Q: The target is the sporulation protein SsgA from Actinomycetes: MTELIYPATAVLNGQHRVPVSLIYDPADPWAVTLAVGARLWLFARDLLASGVYEPAGHGDVQVRPDTGGAVDAVLVSLSSPSGTAELALPRGTVEALLDAADALVPAGHEEIDWDTEWSHLTEGPAAA

The starting minibinder is: MSEKGLKILLDFFGEAMRWLEFGKKTGDWRKALEELEKLFDEKLAEAEEDETRAELARLFIRFEAEIKSKMQ

A model of the two together, with the target as the first chain:
Amino acid sequence: MTELIYPATAVLNGQHRVPVSLIYDPADPWAVTLAVGARLWLFARDLLASGVYEPAGHGDVQVRPDTGGAVDAVLVSLSSPSGTAELALPRGTVEALLDAADALVPAGHEEIDWDTEWSHLTEGPAAA
Amino acid sequence: MSEKGLKILLDFFGEAMRWLEFGKKTGDWRKALEELEKLFDEKLAEAEEDETRAELARLFIRFEAEIKSKMQ
């Protein structure tokens, strides 16, 4: 299996250009990761897809279209106990990742194997 | 992750399963989704470790996906 990695330059809090990556791993087909420096933010693929067109999100990640800027962008709001941040991602990069992810693993009726998910929790960290 | 983090995750898993069963029993998948979202917020408020928050998100994504598949 081959993960998709889409690097981009985002605008942080409307001020600073920072390097980011959008990552899709077909082994975890429901999710997308946004890498910002050393931090990884996991959120639903569907949240990103919806957020291109209308505000979407819950928890630590919210996504909405930026319809007022000179550059077509997707706004991603990130929250943690230590603070919040907002990143403007190029819309084209977001759409390219979503199109490529759909080509690898089409959105569909896959059922989640809850016994496997339970085992994942009770086995401890796989990488540690 | 800590014992506290694991307890948060196991409690989330159990309660989220109950909301799945509620949806199956009643057909009210919108209520199940709303309650899953509230549960997720509550557990995030308890979670202090990045690892615990990441695992909560991973589980929420999967429960959300299953509930939404029933709403179609």

A: All structures and binding effects here are computed predictions, not experimental measurements.

Q: The first trial is R62N. In the binder's third helix, Arg62 forms salt bridges with target Asp28 and Glu117 and lies against Trp30 and Trp114. Is the substitution enhancing, neutral or detrimental for affinity?

A: Strongly detrimental, by prediction, so the starting design remains the current lead. No reliable bound arrangement emerges. Asparagine is short and uncharged, so it probably can neither pair with the acids nor span the tryptophans.

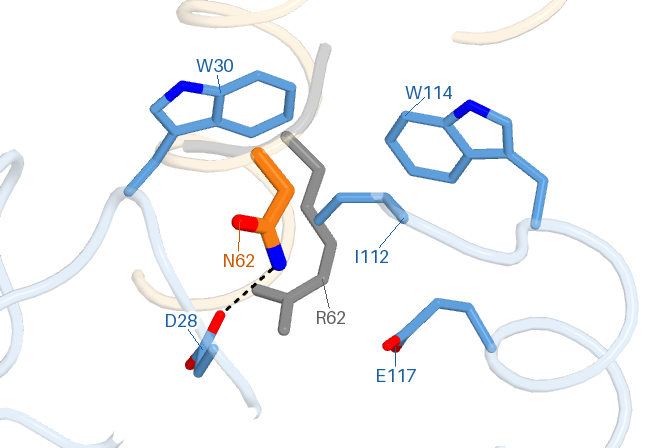
R62N, with the old side chain in gray, the new one in orange, and target Asp28, Trp30, Trp114 and Glu117 in blue. Throughout, dashed lines are the polar contacts of just the one model drawn; the description keeps to bonds found in a majority of the models.

Q: M17L/R62P replaces that arginine along with first-helix Met17, which touches target Trp114. Any binding penalty?

A: Yes, a large predicted penalty, and the current lead stays. Again the binder cannot be placed with confidence. Proline removes the charge and may distort the helix, though its effect is not separated from that of M17L.

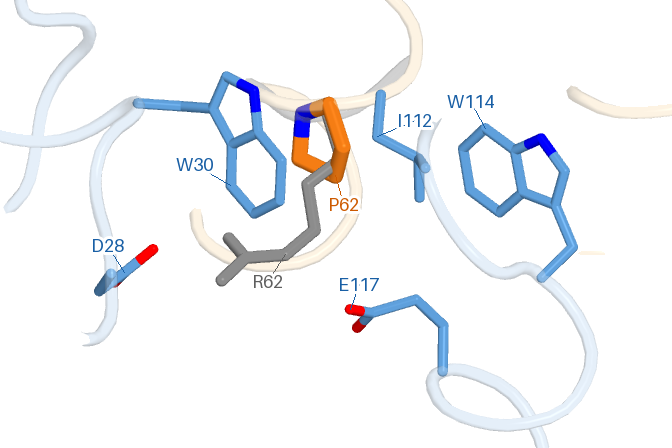
R62P, with the variant laid onto the earlier design's pose, beside target Asp28, Trp30, Trp114 and Glu117.

Q: Phe13, in the binder's first helix, rests against target Trp114, Glu117, Trp118 and Leu121. Which way does F13L shift affinity?

A: Downward; predicted affinity drops, so Phe13 stays. Leucine reaches only Trp118 and Leu121. Binder Arg58 also loses its packing against target His120, as does binder Glu66 against Trp114. The larger ring seems necessary to cover this stretch of target helix.

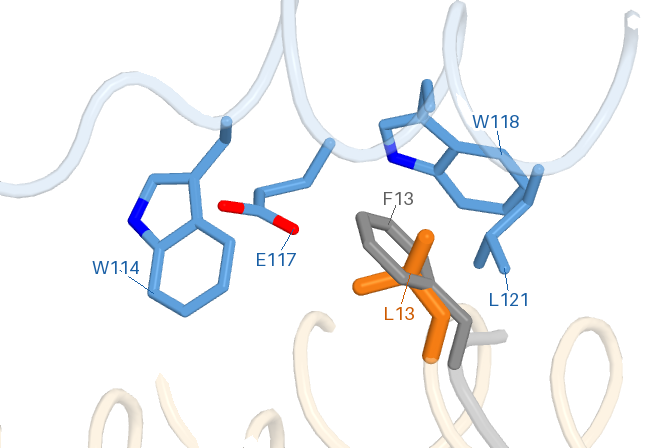
F13L beside target Trp114, Glu117, Trp118 and Leu121.

Q: F40E/E48Y changes second-helix Phe40, which contacts target His58 and Gly59, and loop residue Glu48, which has no lasting target contact. How would you classify its effect?

A: Enhancing, in the predictions, and this becomes the current lead. Glu40 keeps the His58 contact but not Gly59, while Tyr48 meets target Pro81. Binder Glu55 and Ala65 also gain contacts with target Leu121 and Trp30, respectively. Aromatic rings pack well against proline, and glutamate may suit a histidine neighbor, but neither substitution can be credited alone.

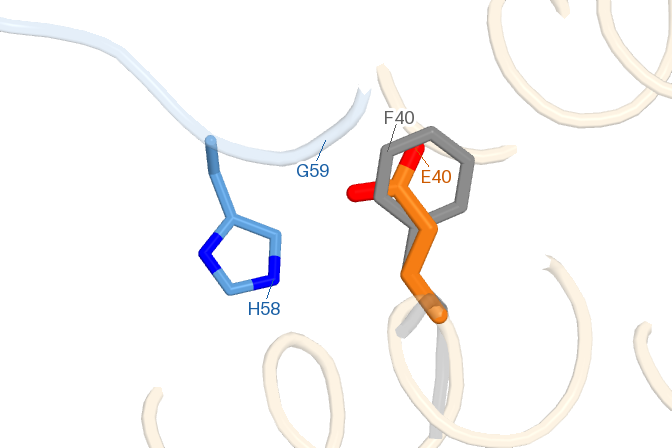
F40E beside target His58 and Gly59.

Q: In L6V/F63Y, first-helix Leu6 only grazes target Leu121, Ala126 and Ala127, while third-helix Phe63 sits against target Trp114. Does the pair cost any binding?

A: Yes, a penalty is predicted, and the pair is dropped. Val6 just brushes Ala126, Tyr63 still meets Trp114, and binder Glu55 leaves Leu121. Valine's poorer fit in helices or tyrosine's added hydroxyl could be responsible; the contacts do not settle it.

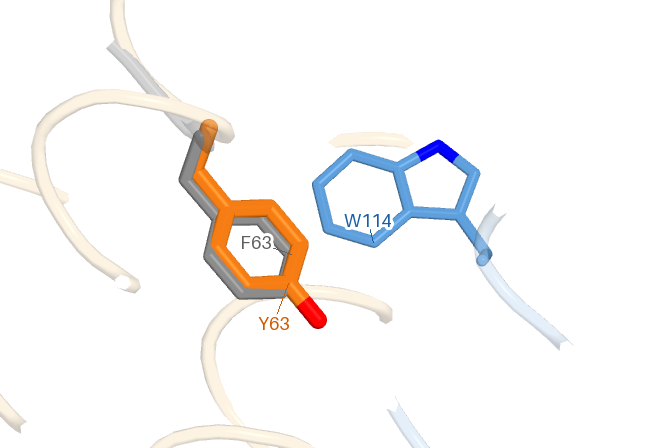
F63Y beside target Trp114.

Q: I61E/F63Y pairs the same tyrosine with a change at third-helix Ile61, which nestles among target Trp30, Ala31, Leu42, Phe43 and Ala44. In which direction does affinity move?

A: Sharply downward, by prediction, leaving the current lead in place. No convincing complex forms. Burying a charge in that hydrophobic patch is the likely problem, although I61E is not tried alone.

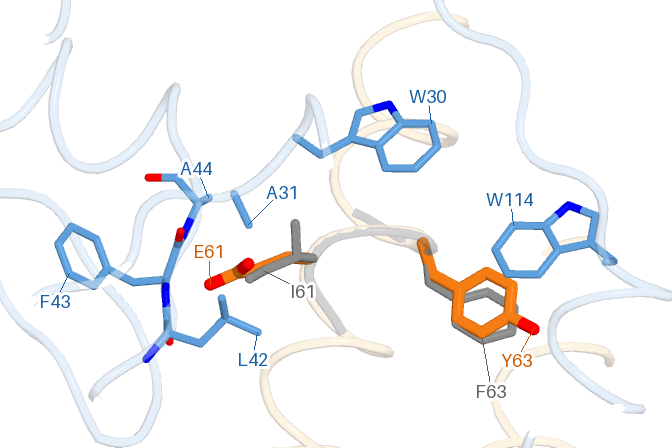
I61E/F63Y, laid onto the earlier design's pose, with target Trp30, Ala31, Leu42, Phe43, Ala44 and Trp114.

Q: Ala54, in the binder's third helix, scarcely reaches target Leu42. Is A54F enhancing, neutral or detrimental?

A: It is predicted to enhance binding, and it joins F40E/E48Y in the current lead. Phe54 lies across target Leu40 and Leu42, although binder Glu55 loses touch with target Leu121. The ring probably covers hydrophobic strand surface that alanine leaves open.

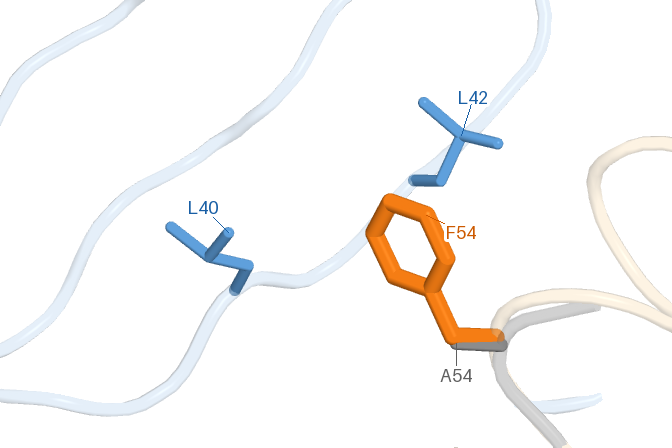
A54F beside target Leu40 and Leu42.

Q: M1R/L44V alters the binder's terminal Met1, which skims target Ala126 and Ala128, and second-helix Leu44, which rests on target Gly59. Any binding penalty?

A: Yes, a large computed one, so neither is kept. Arg1 hydrogen-bonds to the backbone of target Leu121, but Val44 leaves Gly59 and only grazes target Asp60. The backbone hydrogen bond between binder Glu37 and target His58 also disappears. A looser fit against that target loop is a plausible cause, though the substitutions are not separated.

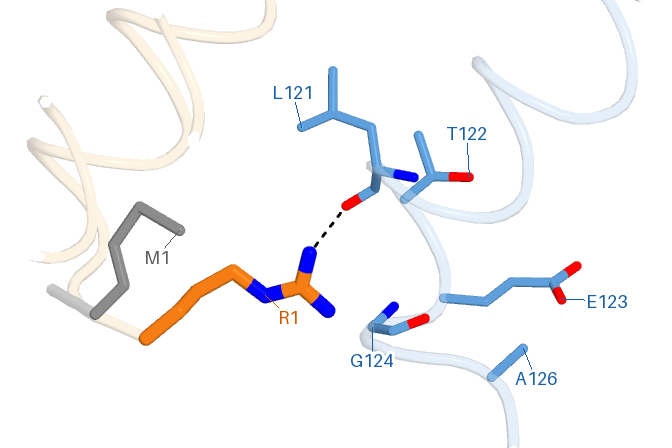
M1R beside target Leu121, Thr122, Glu123, Gly124 and Ala126.

Q: I61W returns to binder Ile61, in the patch around target Trp30 and Leu42. Which way do you predict affinity shifts?

A: Downward; predicted affinity falls steeply, and the current lead stands. The variant finds no dependable binding position. Tryptophan is hydrophobic, but probably too bulky for this space.

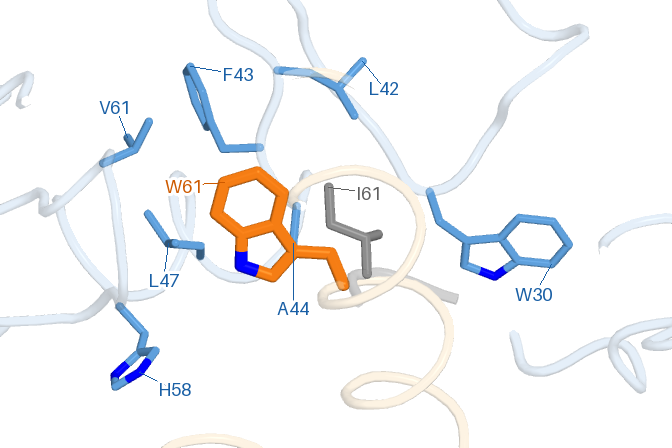
I61W beside target Trp30, Leu42, Phe43, Ala44, Leu47 and His58.

Q: L10R/F54A changes first-helix Leu10, which touches target Trp118 and Leu121, and removes the Phe54 ring from target Leu40 and Leu42. How do you classify it?

A: Detrimental to modelled binding, so it is set aside. Arg10 keeps both neighbors and adds a hydrogen bond to the Leu121 backbone, while Ala54 hardly reaches Leu42. Undoing the favorable A54F could explain the loss, leaving the effect of L10R uncertain.

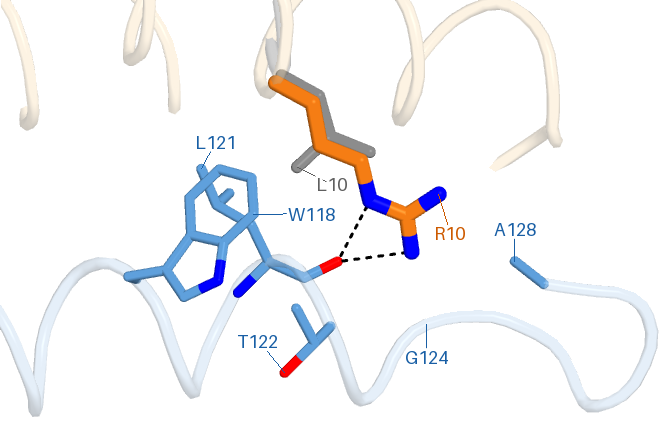
L10R beside target Trp118, Leu121 and Thr122.

Q: Asp50, in the binder's third helix, forms a salt bridge with target Arg39. Is there a penalty for D50Q?

A: None is predicted, and no bonus either, so the current lead keeps Asp50. Gln50 makes only glancing contact with target Arg39, Ser80 and Pro81. The salt bridge apparently adds little, perhaps because water competes for those charges.

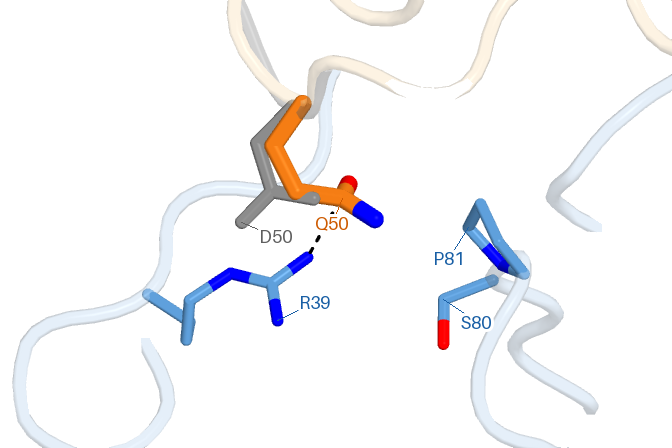
D50Q beside target Arg39, Ser80 and Pro81.

Q: Second-helix Glu37 touches target His58 and shares a backbone hydrogen bond with it. Binder Arg62 bridges target Asp28 and Glu117 while contacting Trp30, Ile112 and Trp114. Where does E37Q/R62K send affinity?

A: Far downward, in the predictions, and the pair is not kept. Gln37 preserves the His58 contacts, and Lys62 retains everything except the Asp28 bridge. A hydrogen bond from binder Glu66 to Trp114 and a salt bridge from binder Lys68 to target Asp46 appear, without compensating. Lysine may be unable to engage both acids as arginine's broad guanidinium group does, though E37Q could contribute.

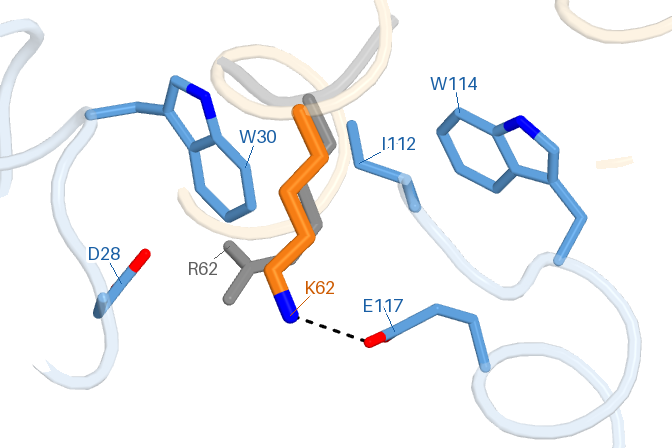
R62K beside target Asp28, Trp30, Ile112, Trp114 and Glu117.

Q: I61L swaps binder Ile61 for its isomer, next to target Trp30, Ala31, Leu42, Phe43 and Ala44. Enhancing, neutral or detrimental?

A: Severely detrimental, as computed, so the current lead is unchanged. Leu61 keeps the strand contacts but loses Trp30. Binder Ala57 now touches Leu42, and binder Arg58 hydrogen-bonds to target His120. Since the side chain's size is the same, its shape seems to matter: leucine branches farther from the backbone.

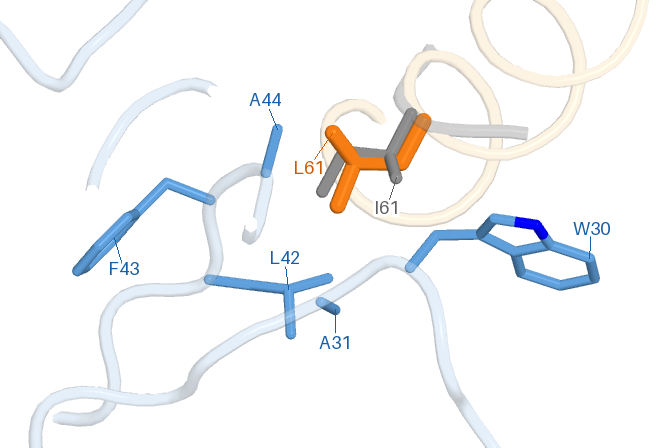
I61L among target Trp30, Ala31, Leu42, Phe43 and Ala44.

Q: Third-helix Arg53 forms a salt bridge with target Asp60 and leans on Pro81. Does R53T carry a binding penalty?

A: Yes, a predicted penalty, so Arg53 stays. Thr53 still touches Pro81, but the bridge is gone, and binder Tyr48 loses its Pro81 contact. These losses probably outweigh new hydrogen bonds from binder Asp50 to target Ser80 and Ser82.

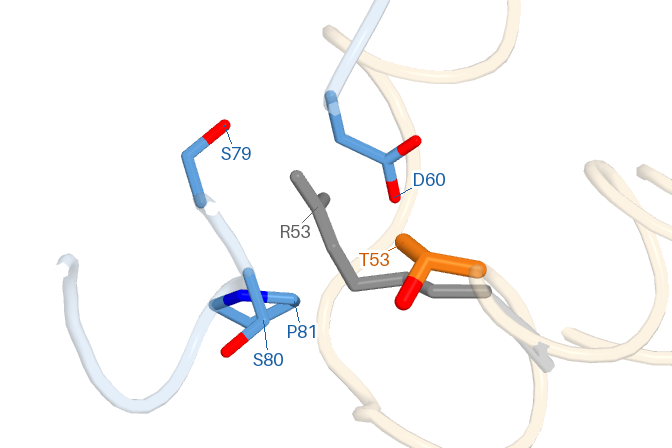
R53T beside target Asp60, Ser79, Ser80 and Pro81.

Q: Binder Tyr48 rests on target Pro81, and binder Phe63 on target Trp114. In which direction does Y48R/F63Y shift affinity?

A: Neither; expected affinity is about unchanged, and the current lead holds. Arg48 only skims Pro81, Tyr63 stays against Trp114, and binder Glu66 loses its packing there. Unless their effects cancel, both substitutions seem tolerated, which casts some suspicion on L6V in the earlier pairing.

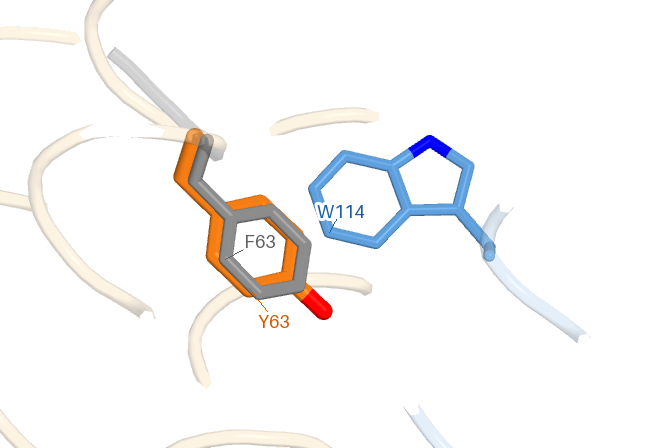
F63Y next to target Trp114.

Q: R53M/R62K replaces binder Arg53, paired with target Asp60, and binder Arg62, paired with target Asp28 and Glu117. How would you classify this one?

A: Strongly detrimental to predicted affinity, so both arginines stay. Met53 contacts target Ser80 and Pro81 without a salt bridge, and Lys62 again keeps Glu117 but misses Asp28. Binder Leu44 shifts from target Gly59 to Asp60, binder Tyr48 leaves Pro81, and binder Glu40 now sits near the like-charged Asp60. Lost charge pairing and added repulsion may both contribute.

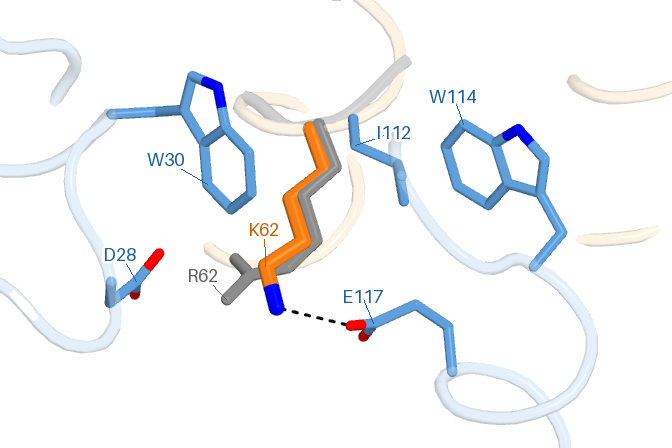
R62K among target Asp28, Trp30, Ile112, Trp114 and Glu117.

Q: I61V shortens binder Ile61 by a carbon where it meets target Trp30, Ala31, Leu42, Phe43 and Ala44. Any binding penalty?

A: None; the prediction is a bonus, and this becomes the current lead. Val61 keeps all those neighbors, so the contacts alone do not explain the gain. Valine branches next to the backbone as isoleucine does, and may fit a tight space with less strain.

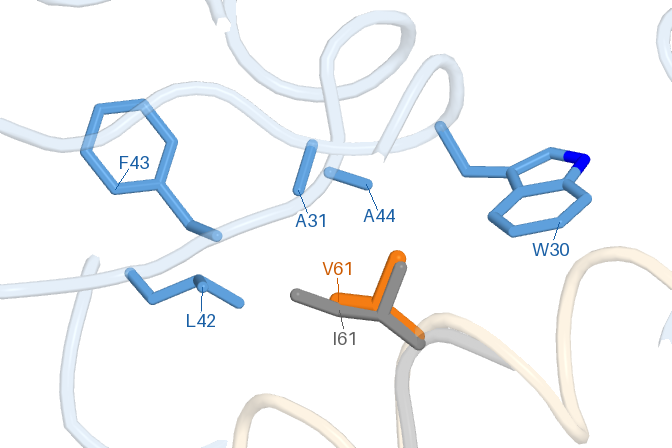
I61V among target Trp30, Ala31, Leu42, Phe43 and Ala44.

Q: Which design ranks best overall?

A: The one carrying F40E/E48Y/A54F/I61V, which is predicted to bind far better than the start, with a confidently modelled interface. Its sequence is: MSEKGLKILLDFFGEAMRWLEFGKKTGDWRKALEELEKLEDEKLAEAYEDETRFELARLFVRFEAEIKSKMQ

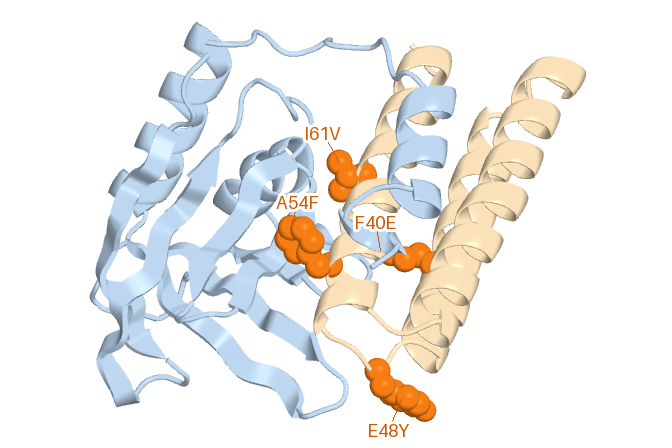
The whole final complex, with the target in pale blue, the binder in pale orange and the side chains of F40E/E48Y/A54F/I61V as orange spheres.

Q: What does this target want from a binder?

A: The predictions favor an interface centered on binder positions 61 and 62. Position 61 suits a small, beta-branched hydrophobic residue, valine ahead of isoleucine, against target Trp30 and the neighboring strands. Position 62 suits arginine, linking target Asp28 and Glu117 while lying against Trp30 and Trp114.

Around that center, they favor phenylalanine at 13 for the target helix from Trp114 to Leu121, phenylalanine at 54 for target Leu40 and Leu42, and arginine at 53 for target Asp60. Binder Glu40 and Tyr48 are favored as a pair, and Leu44 looks worth keeping, though that evidence also comes from a paired change. Position 50 tolerates losing its charge.

They disfavor leucine, tryptophan and probably a charge at 61, and asparagine at 62, probably along with proline and even lysine. Shrinking the side chains at 13 or 53, or leaving alanine at 54, also weakens predicted binding.